The target is a FabZ family 3-hydroxyacyl-ACP dehydratase from Actinomycetes.

Target sequence: MTGFPSSPVEVVERSGVTAVARVRVAADDPVFAGHFPGLPVLPGVAVVEFAHRAAVATAPGPRRLAAIESSRFLRPTFPGTTLTVHLTWDDARCAAVVSDADGVVARIKLRYEEP

Starting binder sequence: MSVIEELYELFLFGLFDYSADLKKRRLTLYNKDGEKIFVKEVDKPVDSHLDLIEQAFEILEENPELAEKIVEEAEKEVKKR

The predicted pose of the binder on its target:
Amino acid sequence: MTGFPSSPVEVVERSGVTAVARVRVAADDPVFAGHFPGLPVLPGVAVVEFAHRAAVATAPGPRRLAAIESSRFLRPTFPGTTLTVHLTWDDARCAAVVSDADGVVARIKLRYEEP
Amino acid sequence: MSVIEELYELFLFGLFDYSADLKKRRLTLYNKDGEKIFVKEVDKPVDSHLDLIEQAFEILEENPELAEKIVEEAEKEVKKR
């Protein structure tokens, strides 16, 4: 993958151990380079990267990713899609449910450590 | 496009589920039934989960028999639906 996804992640809600973030996946995001001419698809690993960035943005302090404990991909994501990331923190773990307008795209479980 | 490049694209497209332990430098791929289809620990330090994935796929480029087994699993996933 020649480029990391560059679309910005915006935190739109926080409440206790939960948070919501949003990403509008720009059609010109460098992550789409070479993935597939004529039918660009957001790589599943980029969805995980967006979830990770959302988790860090909603953490109470600095966090370093120790593991992706699971990532499950249900549907592809295309350019111009707005993704909503629902986050639930449980100590060092953060569960992310990533959705678009049509439903759940991915379910991701992340584990962190202190820097 | 080589077999390995095709697998990498299919993996990036979300055909397989995965876990990635950055402390153990271990990548695990799962089919959609939750069965492990590939487990690899890499020897070099990793800075991110993407780095881990890229290193694991470099090893597949050097081991075509492993790559062929993963292609067979990919074909089963596509056919399953």

All structures and binding effects described here were computed with a model, and none was measured.

## Mutant 1: Position 81

This mutant changed R to Q at position 81, the binder's C-terminus, which had no steady contact with the target. Predicted binding was essentially unchanged from the starting design, which remained the baseline. Q81 made no lasting contact either, probably explaining why the lost charge mattered little.

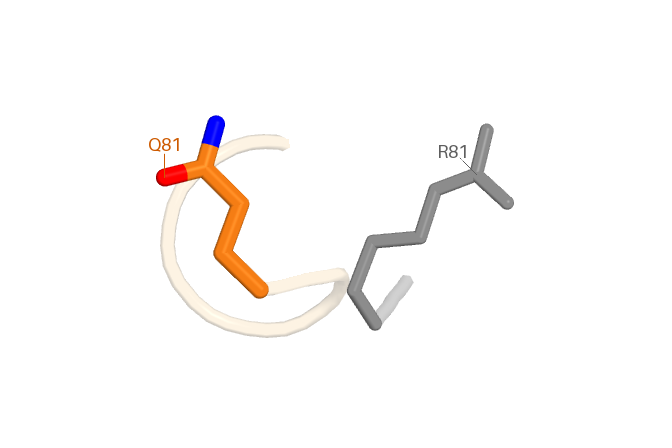
R to Q at position 81, with no target residue near enough to draw; close-ups show old side chains in gray, new ones in orange and target residues in blue. Throughout, dashed lines are the polar contacts of just the one model drawn; the text goes by what most predictions agree on, which may be fewer bonds.

## Mutant 2: Positions 16, 32, 49 and 50

The changes were F to Y at position 16, K to L at 32, H to R at 49 and L to I at 50. F16 grazed the target's F73, and K32 hydrogen-bonded to that residue's backbone. H49 lay against the target's V45, V48 and I68 and hydrogen-bonded to E49, while L50 touched M1, F4 and V45.

The modelled mutant bound far less favorably than the baseline. R49 formed a salt bridge with the target's E49, but L32 lost the hydrogen bond, and both I50 and the binder's Y18 lost touch with V45. These losses may have outweighed the new bridge, though no single change can be blamed.

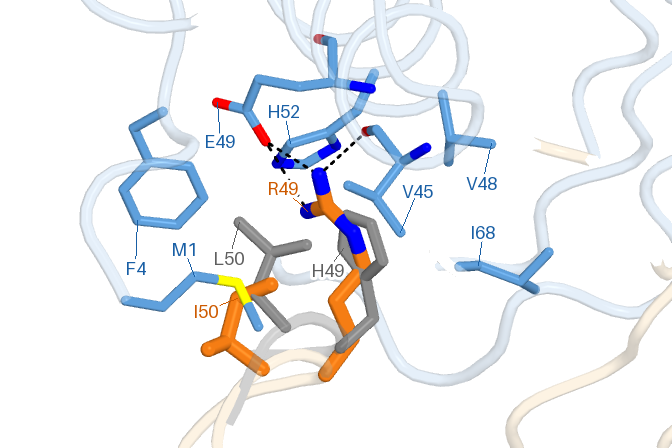
H to R at position 49 and L to I at 50, near the target's F4, V45, E49 and I68.

## Mutant 3: Position 11

F became V at position 11, in the first helix, where the ring had rested on the target's V45. Predicted binding stayed about level. The shorter valine no longer reached V45, but the binder's L12 gained a backbone hydrogen bond to it. The ring appeared dispensable, though the baseline kept it.

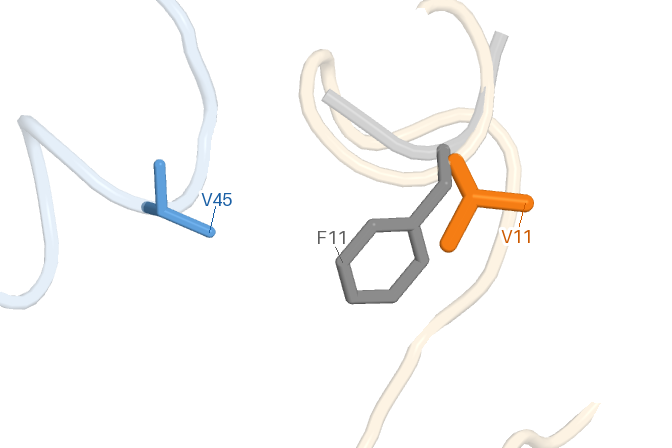
F to V at position 11, beside the target's V45.

## Mutant 4: Position 14

G became M at position 14, a loop residue that only brushed the target's F73. The change was predicted to be roughly neutral and was not kept. M14 settled against the target's F73 and P76, while the binder's L12 lost its backbone hydrogen bond to G44. Gain and loss may have cancelled.

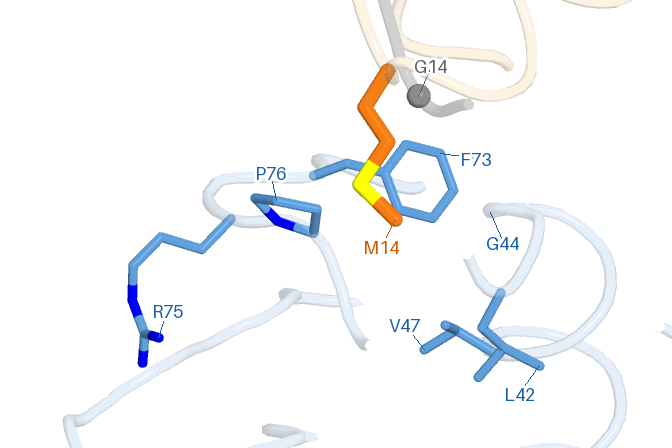
G to M at position 14, near the target's G44, F73 and P76.

## Mutant 5: Position 21

D became F at position 21, in the first strand, where the aspartate formed a salt bridge with the target's R111. According to the prediction, this mutant bound far worse than the baseline. The model could not place it reliably, leaving no new contacts to read. Phenylalanine cannot form that bridge, so the lost charge is a likely cause, although the ring's bulk could also have mattered.

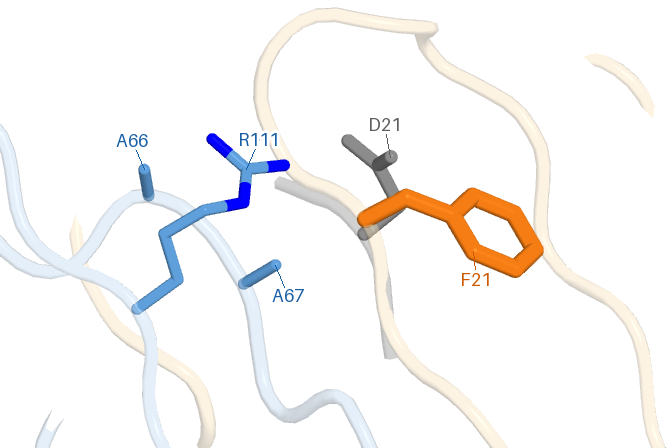
D to F at position 21, near the target's A66, A67 and R111.

## Mutant 6: Position 22

L became M at position 22, a loop residue that touched the target's L65 and A66 and shared a backbone hydrogen bond with A66. In the model, it plausibly bound about as well as the baseline, which stayed in place. M22 preserved those contacts and also reached A67, suggesting that either flexible, nonpolar side chain could do the job.

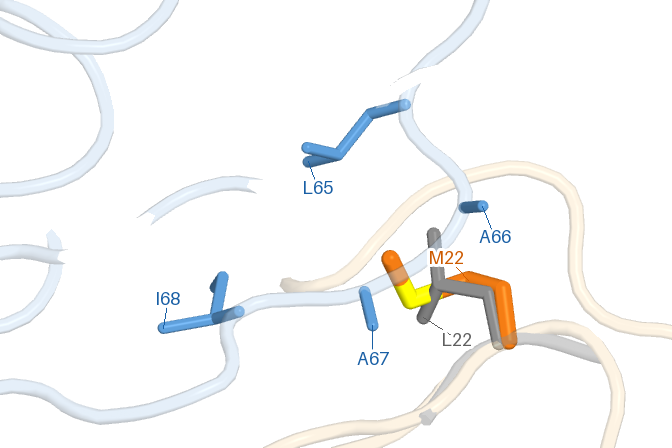
L to M at position 22, beside the target's L65, A66 and A67.

## Mutant 7: Positions 20, 23 and 49

This mutant changed A to M at position 20, K to Q at 23 and H to V at 49. A20 touched the target's I68 and paired with its backbone. K23 formed a salt bridge with the target's E113 but sat near the like-charged R64, and H49 contacted V45, V48, E49 and I68.

The computed result was little changed from the baseline, so none was retained. M20 preserved the pairing, Q23 hydrogen-bonded to the target's R111 and E113, and V49 touched only I68. Neutral hydrogen bonds may have stood in for the salt bridge, though the combination could hide offsetting effects.

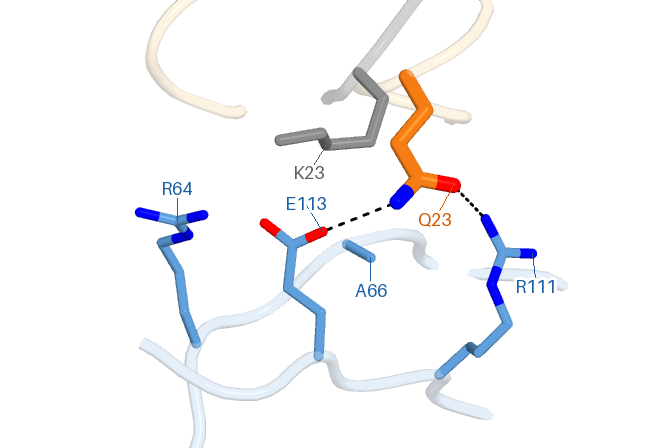
K to Q at position 23, near the target's R64, R111 and E113.

## Mutant 8: Position 14

G became R at position 14, where glycine had scarcely met the target's F73. In simulations, the mutant bound about as favorably as the baseline and was set aside. R14 lay along the target's G44, F73 and P76 and hydrogen-bonded to the backbone of R75. As with methionine, the binder's L12 lost its bond to G44, possibly the price of a side chain here.

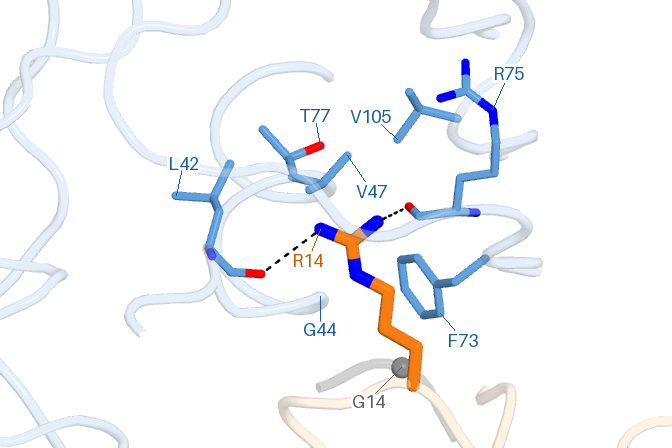
G to R at position 14, near the target's G44, F73 and R75.

## Mutant 9: Positions 9, 16, 19 and 22

The changes were E to R at position 9, F to Y at 16, S to F at 19 and L to F at 22. In order, the old residues touched the target's F36, F73 (faintly), E69, and L65 and A66. Predicted binding fell sharply, and no dependable bound structure emerged. New rings in and beside the pairing strand might have crowded it, but the cause remained unresolved.

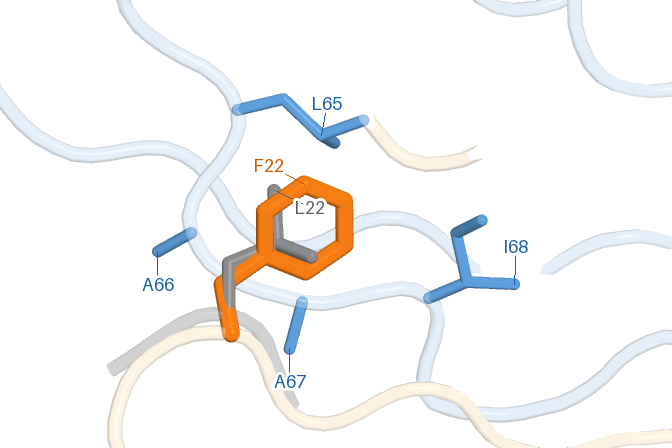
L to F at position 22, beside the target's L65, A66 and A67.

## Mutant 10: Position 50

L became Y at position 50, in the second helix, where leucine touched the target's M1, F4 and V45. The change was predicted to favor binding, and this mutant became the baseline. Y50 contacted the target's T2, F4, V45 and E49, and the binder's L12 picked up T2 and H35. A broad ring with a polar tip probably suited this mix of greasy and polar neighbors.

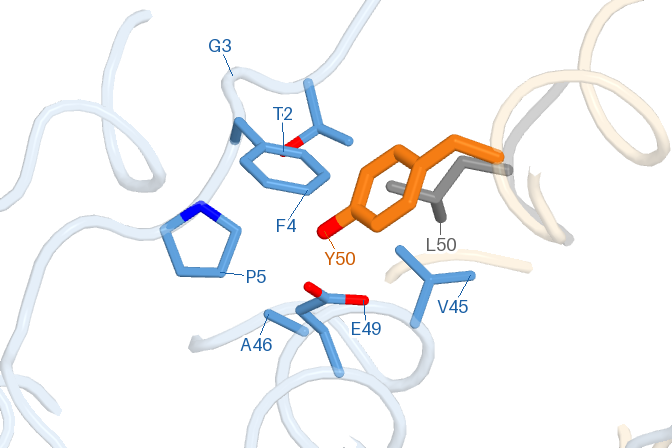
L to Y at position 50, among the target's T2, F4, V45 and E49.

## Mutant 11: Positions 9, 49 and 81

This mutant changed E to M at position 9, H to Q at 49 and R to Q at 81. E9 leaned on the target's F36, H49 contacted V45, V48, E49 and I68, and R81 just skimmed L74.

The prediction had it binding better than the baseline, and all three changes were carried forward. M9 stayed on F36, plausibly a better partner for an aromatic ring than a charged glutamate. Q49 touched the target's V45 and I68 and hydrogen-bonded to the V45 backbone. Q81 had no steady contact and had been neutral alone, so the gain likely came from position 9, position 49 or both.

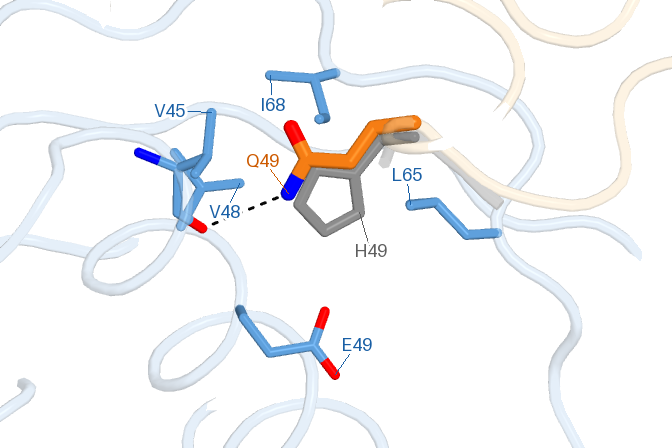
H to Q at position 49, near the target's V45, E49 and I68.

## Mutant 12: Positions 13, 20, 35 and 39

The changes were F to M at position 13, A to I at 20, E to K at 35 and V to S at 39. F13 touched the target's V41 and A20 paired with I68, while E35 and V39 had no stable contacts.

This mutant plausibly bound better in the model and took over as the baseline. M13 rested on the target's F36, and I20 kept the contacts with I68. The binder's Y8 and Y50 gained contacts with the target's M1, while K35 and S39 stayed off the interface. Better nonpolar fit may have helped, but the credit belongs to the set.

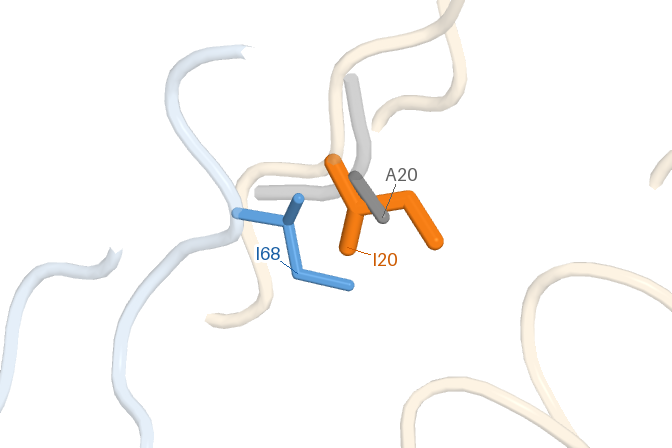
A to I at position 20, beside the target's I68.

## Mutant 13: Position 49

Q became L at position 49, where glutamine now only skirted the target's E49, H52, L65 and I68. Predicted binding was greatly weakened relative to the baseline. L49 nestled against L65 and I68, but the binder's F11 and Y18 both lost the target's V45. Leucine's shape may have disturbed the surrounding fit. Being nonpolar is not explanation enough, since valine was tolerated in mutant 7.

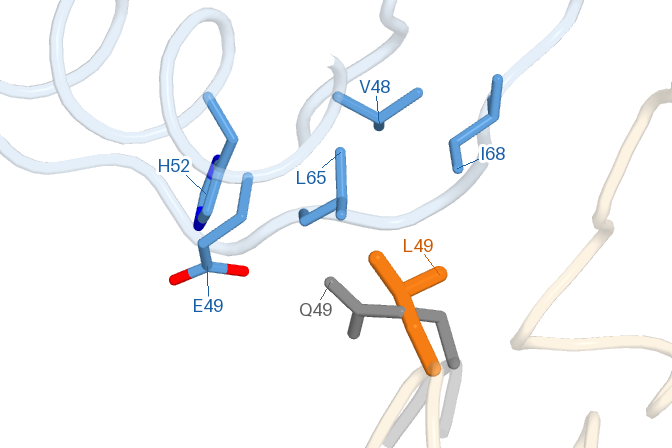
Q to L at position 49, near the target's E49, H52, L65 and I68.

## Mutant 14: Position 23

K became R at position 23, where lysine formed a salt bridge with the target's E113. The simulated mutant bound about as favorably as the baseline, so lysine stayed. R23 made the same bridge, which probably left little to gain or lose.

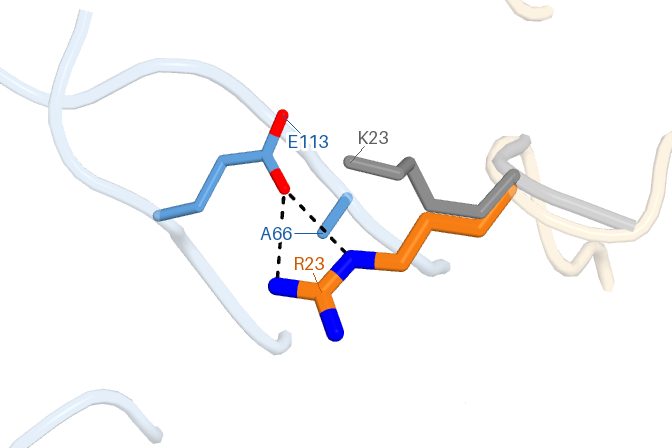
K to R at position 23, near the target's A66 and E113.

## Mutant 15: Positions 14, 19, 49 and 50

This mutant changed G to L at position 14, S to L at 19, Q to F at 49 and Y to K at 50. G14 and Q49 made only glancing contacts, and S19 touched the target's E69. Y50 lay on the target's M1 and F4 and hydrogen-bonded to E49.

Computed binding dropped steeply, with no trustworthy placement of the binder. Removing the helpful tyrosine and enlarging position 49 are both suspects, but the effects could not be separated.

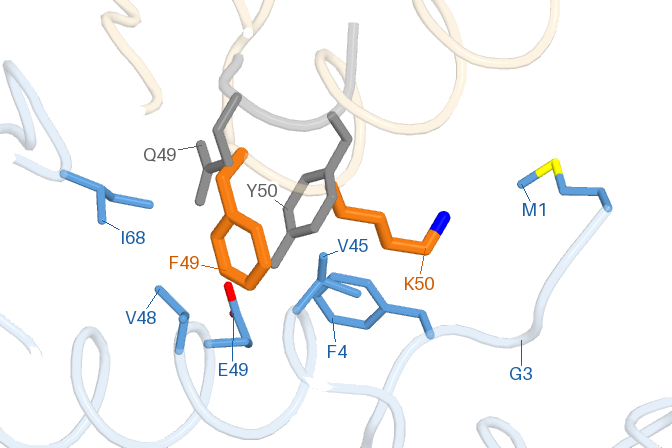
Q to F at position 49 and Y to K at 50, near the target's M1, F4, V45 and E49.

## Mutant 16: Positions 16, 37, 49 and 70

The changes were F to Y at position 16, I to P at 37, Q to H at 49 and I to V at 70. F16 and Q49 met the target only lightly, and neither isoleucine had a steady contact.

The combination was predicted to be unfavorable for binding and was dropped. H49 touched the target's L65 and I68, while the binder's Y8 and Y50 lost M1. Proline, which lacks a backbone NH, may also have strained the binder's third strand, though this was not tested alone.

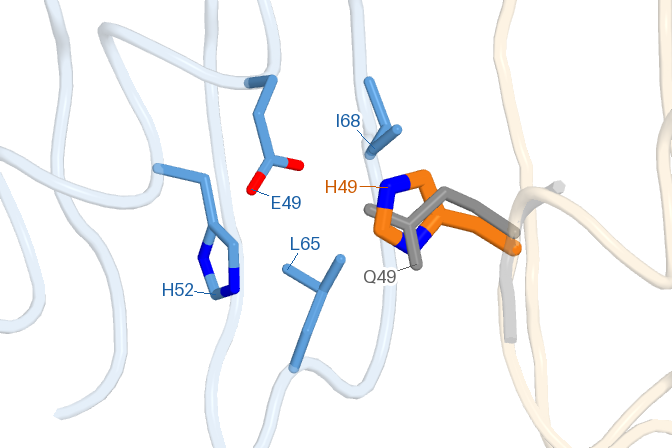
Q to H at position 49, near the target's E49, H52, L65 and I68.

## Mutant 17: Positions 13, 16, 18 and 23

This mutant changed M to P at position 13, F to I at 16, Y to E at 18 and K to R at 23. M13 touched the target's F36, F16 grazed F73, and K23 bridged to E113. Y18 spanned the target's V45, I68, S71 and F73 and hydrogen-bonded to S71.

According to the prediction, it bound far worse than the baseline. The binder shifted, P13 met the target's F73, R75 and P76, and the salt bridge from D21 to R111 broke. E18 kept its backbone pairing but lost V45 and I68. A charge in that greasy patch and a proline in the first helix are both plausible causes, whereas R23 had been neutral alone.

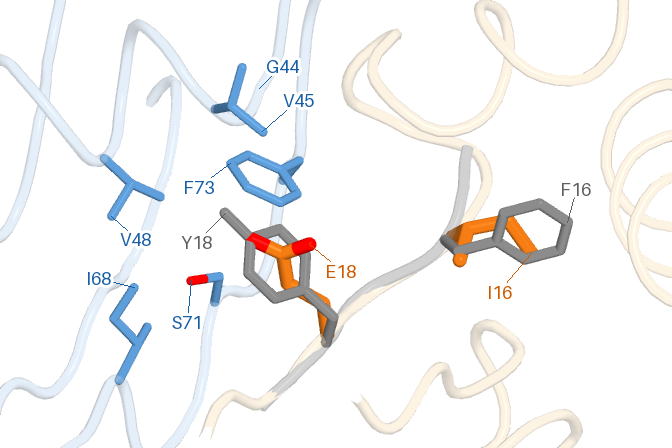
Y to E at position 18 and F to I at 16, near the target's V45, I68, S71 and F73.

## What the target wants

The best design was mutant 12, which also carried the changes from mutants 10 and 11 and was predicted to bind far better than the start.

Final binder sequence: MSVIEELYMLFLMGLFDYSIDLKKRRLTLYNKDGKKIFSKEVDKPVDSQYDLIEQAFEILEENPELAEKIVEEAEKEVKKQ

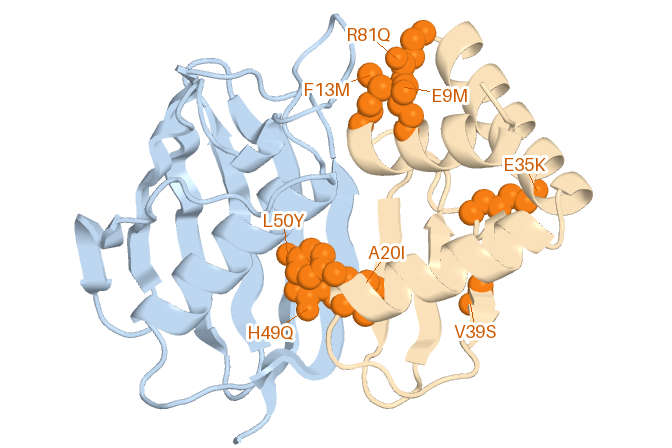
The final complex, with the target in pale blue, the binder in pale orange and side chains that differ from the start as orange spheres.

The predictions favor a binder that pairs its backbone with the target's edge, using positions 18, 20 and 22 against S71, I68 and A66. Along that stretch, they favor tyrosine at 18 over the nonpolar patch, a nonpolar residue at 20, and leucine or methionine at 22. The clearest charge preference is aspartate at 21, facing the target's R111. Position 23, facing E113, accepted lysine, arginine or, in combination, glutamine.

On the helices, the predictions favor tyrosine at 50 against the target's N-terminus and E49. The best design also placed nonpolar residues at 9, 12 and 13 around the target's F36, with glutamine at 49.

They argue against phenylalanine at 21 and leucine at 49 and, less certainly, against a charge at 18, prolines in helices or strands, and bulkier residues at 19. Extra contacts at 14 and 22 brought no predicted gain.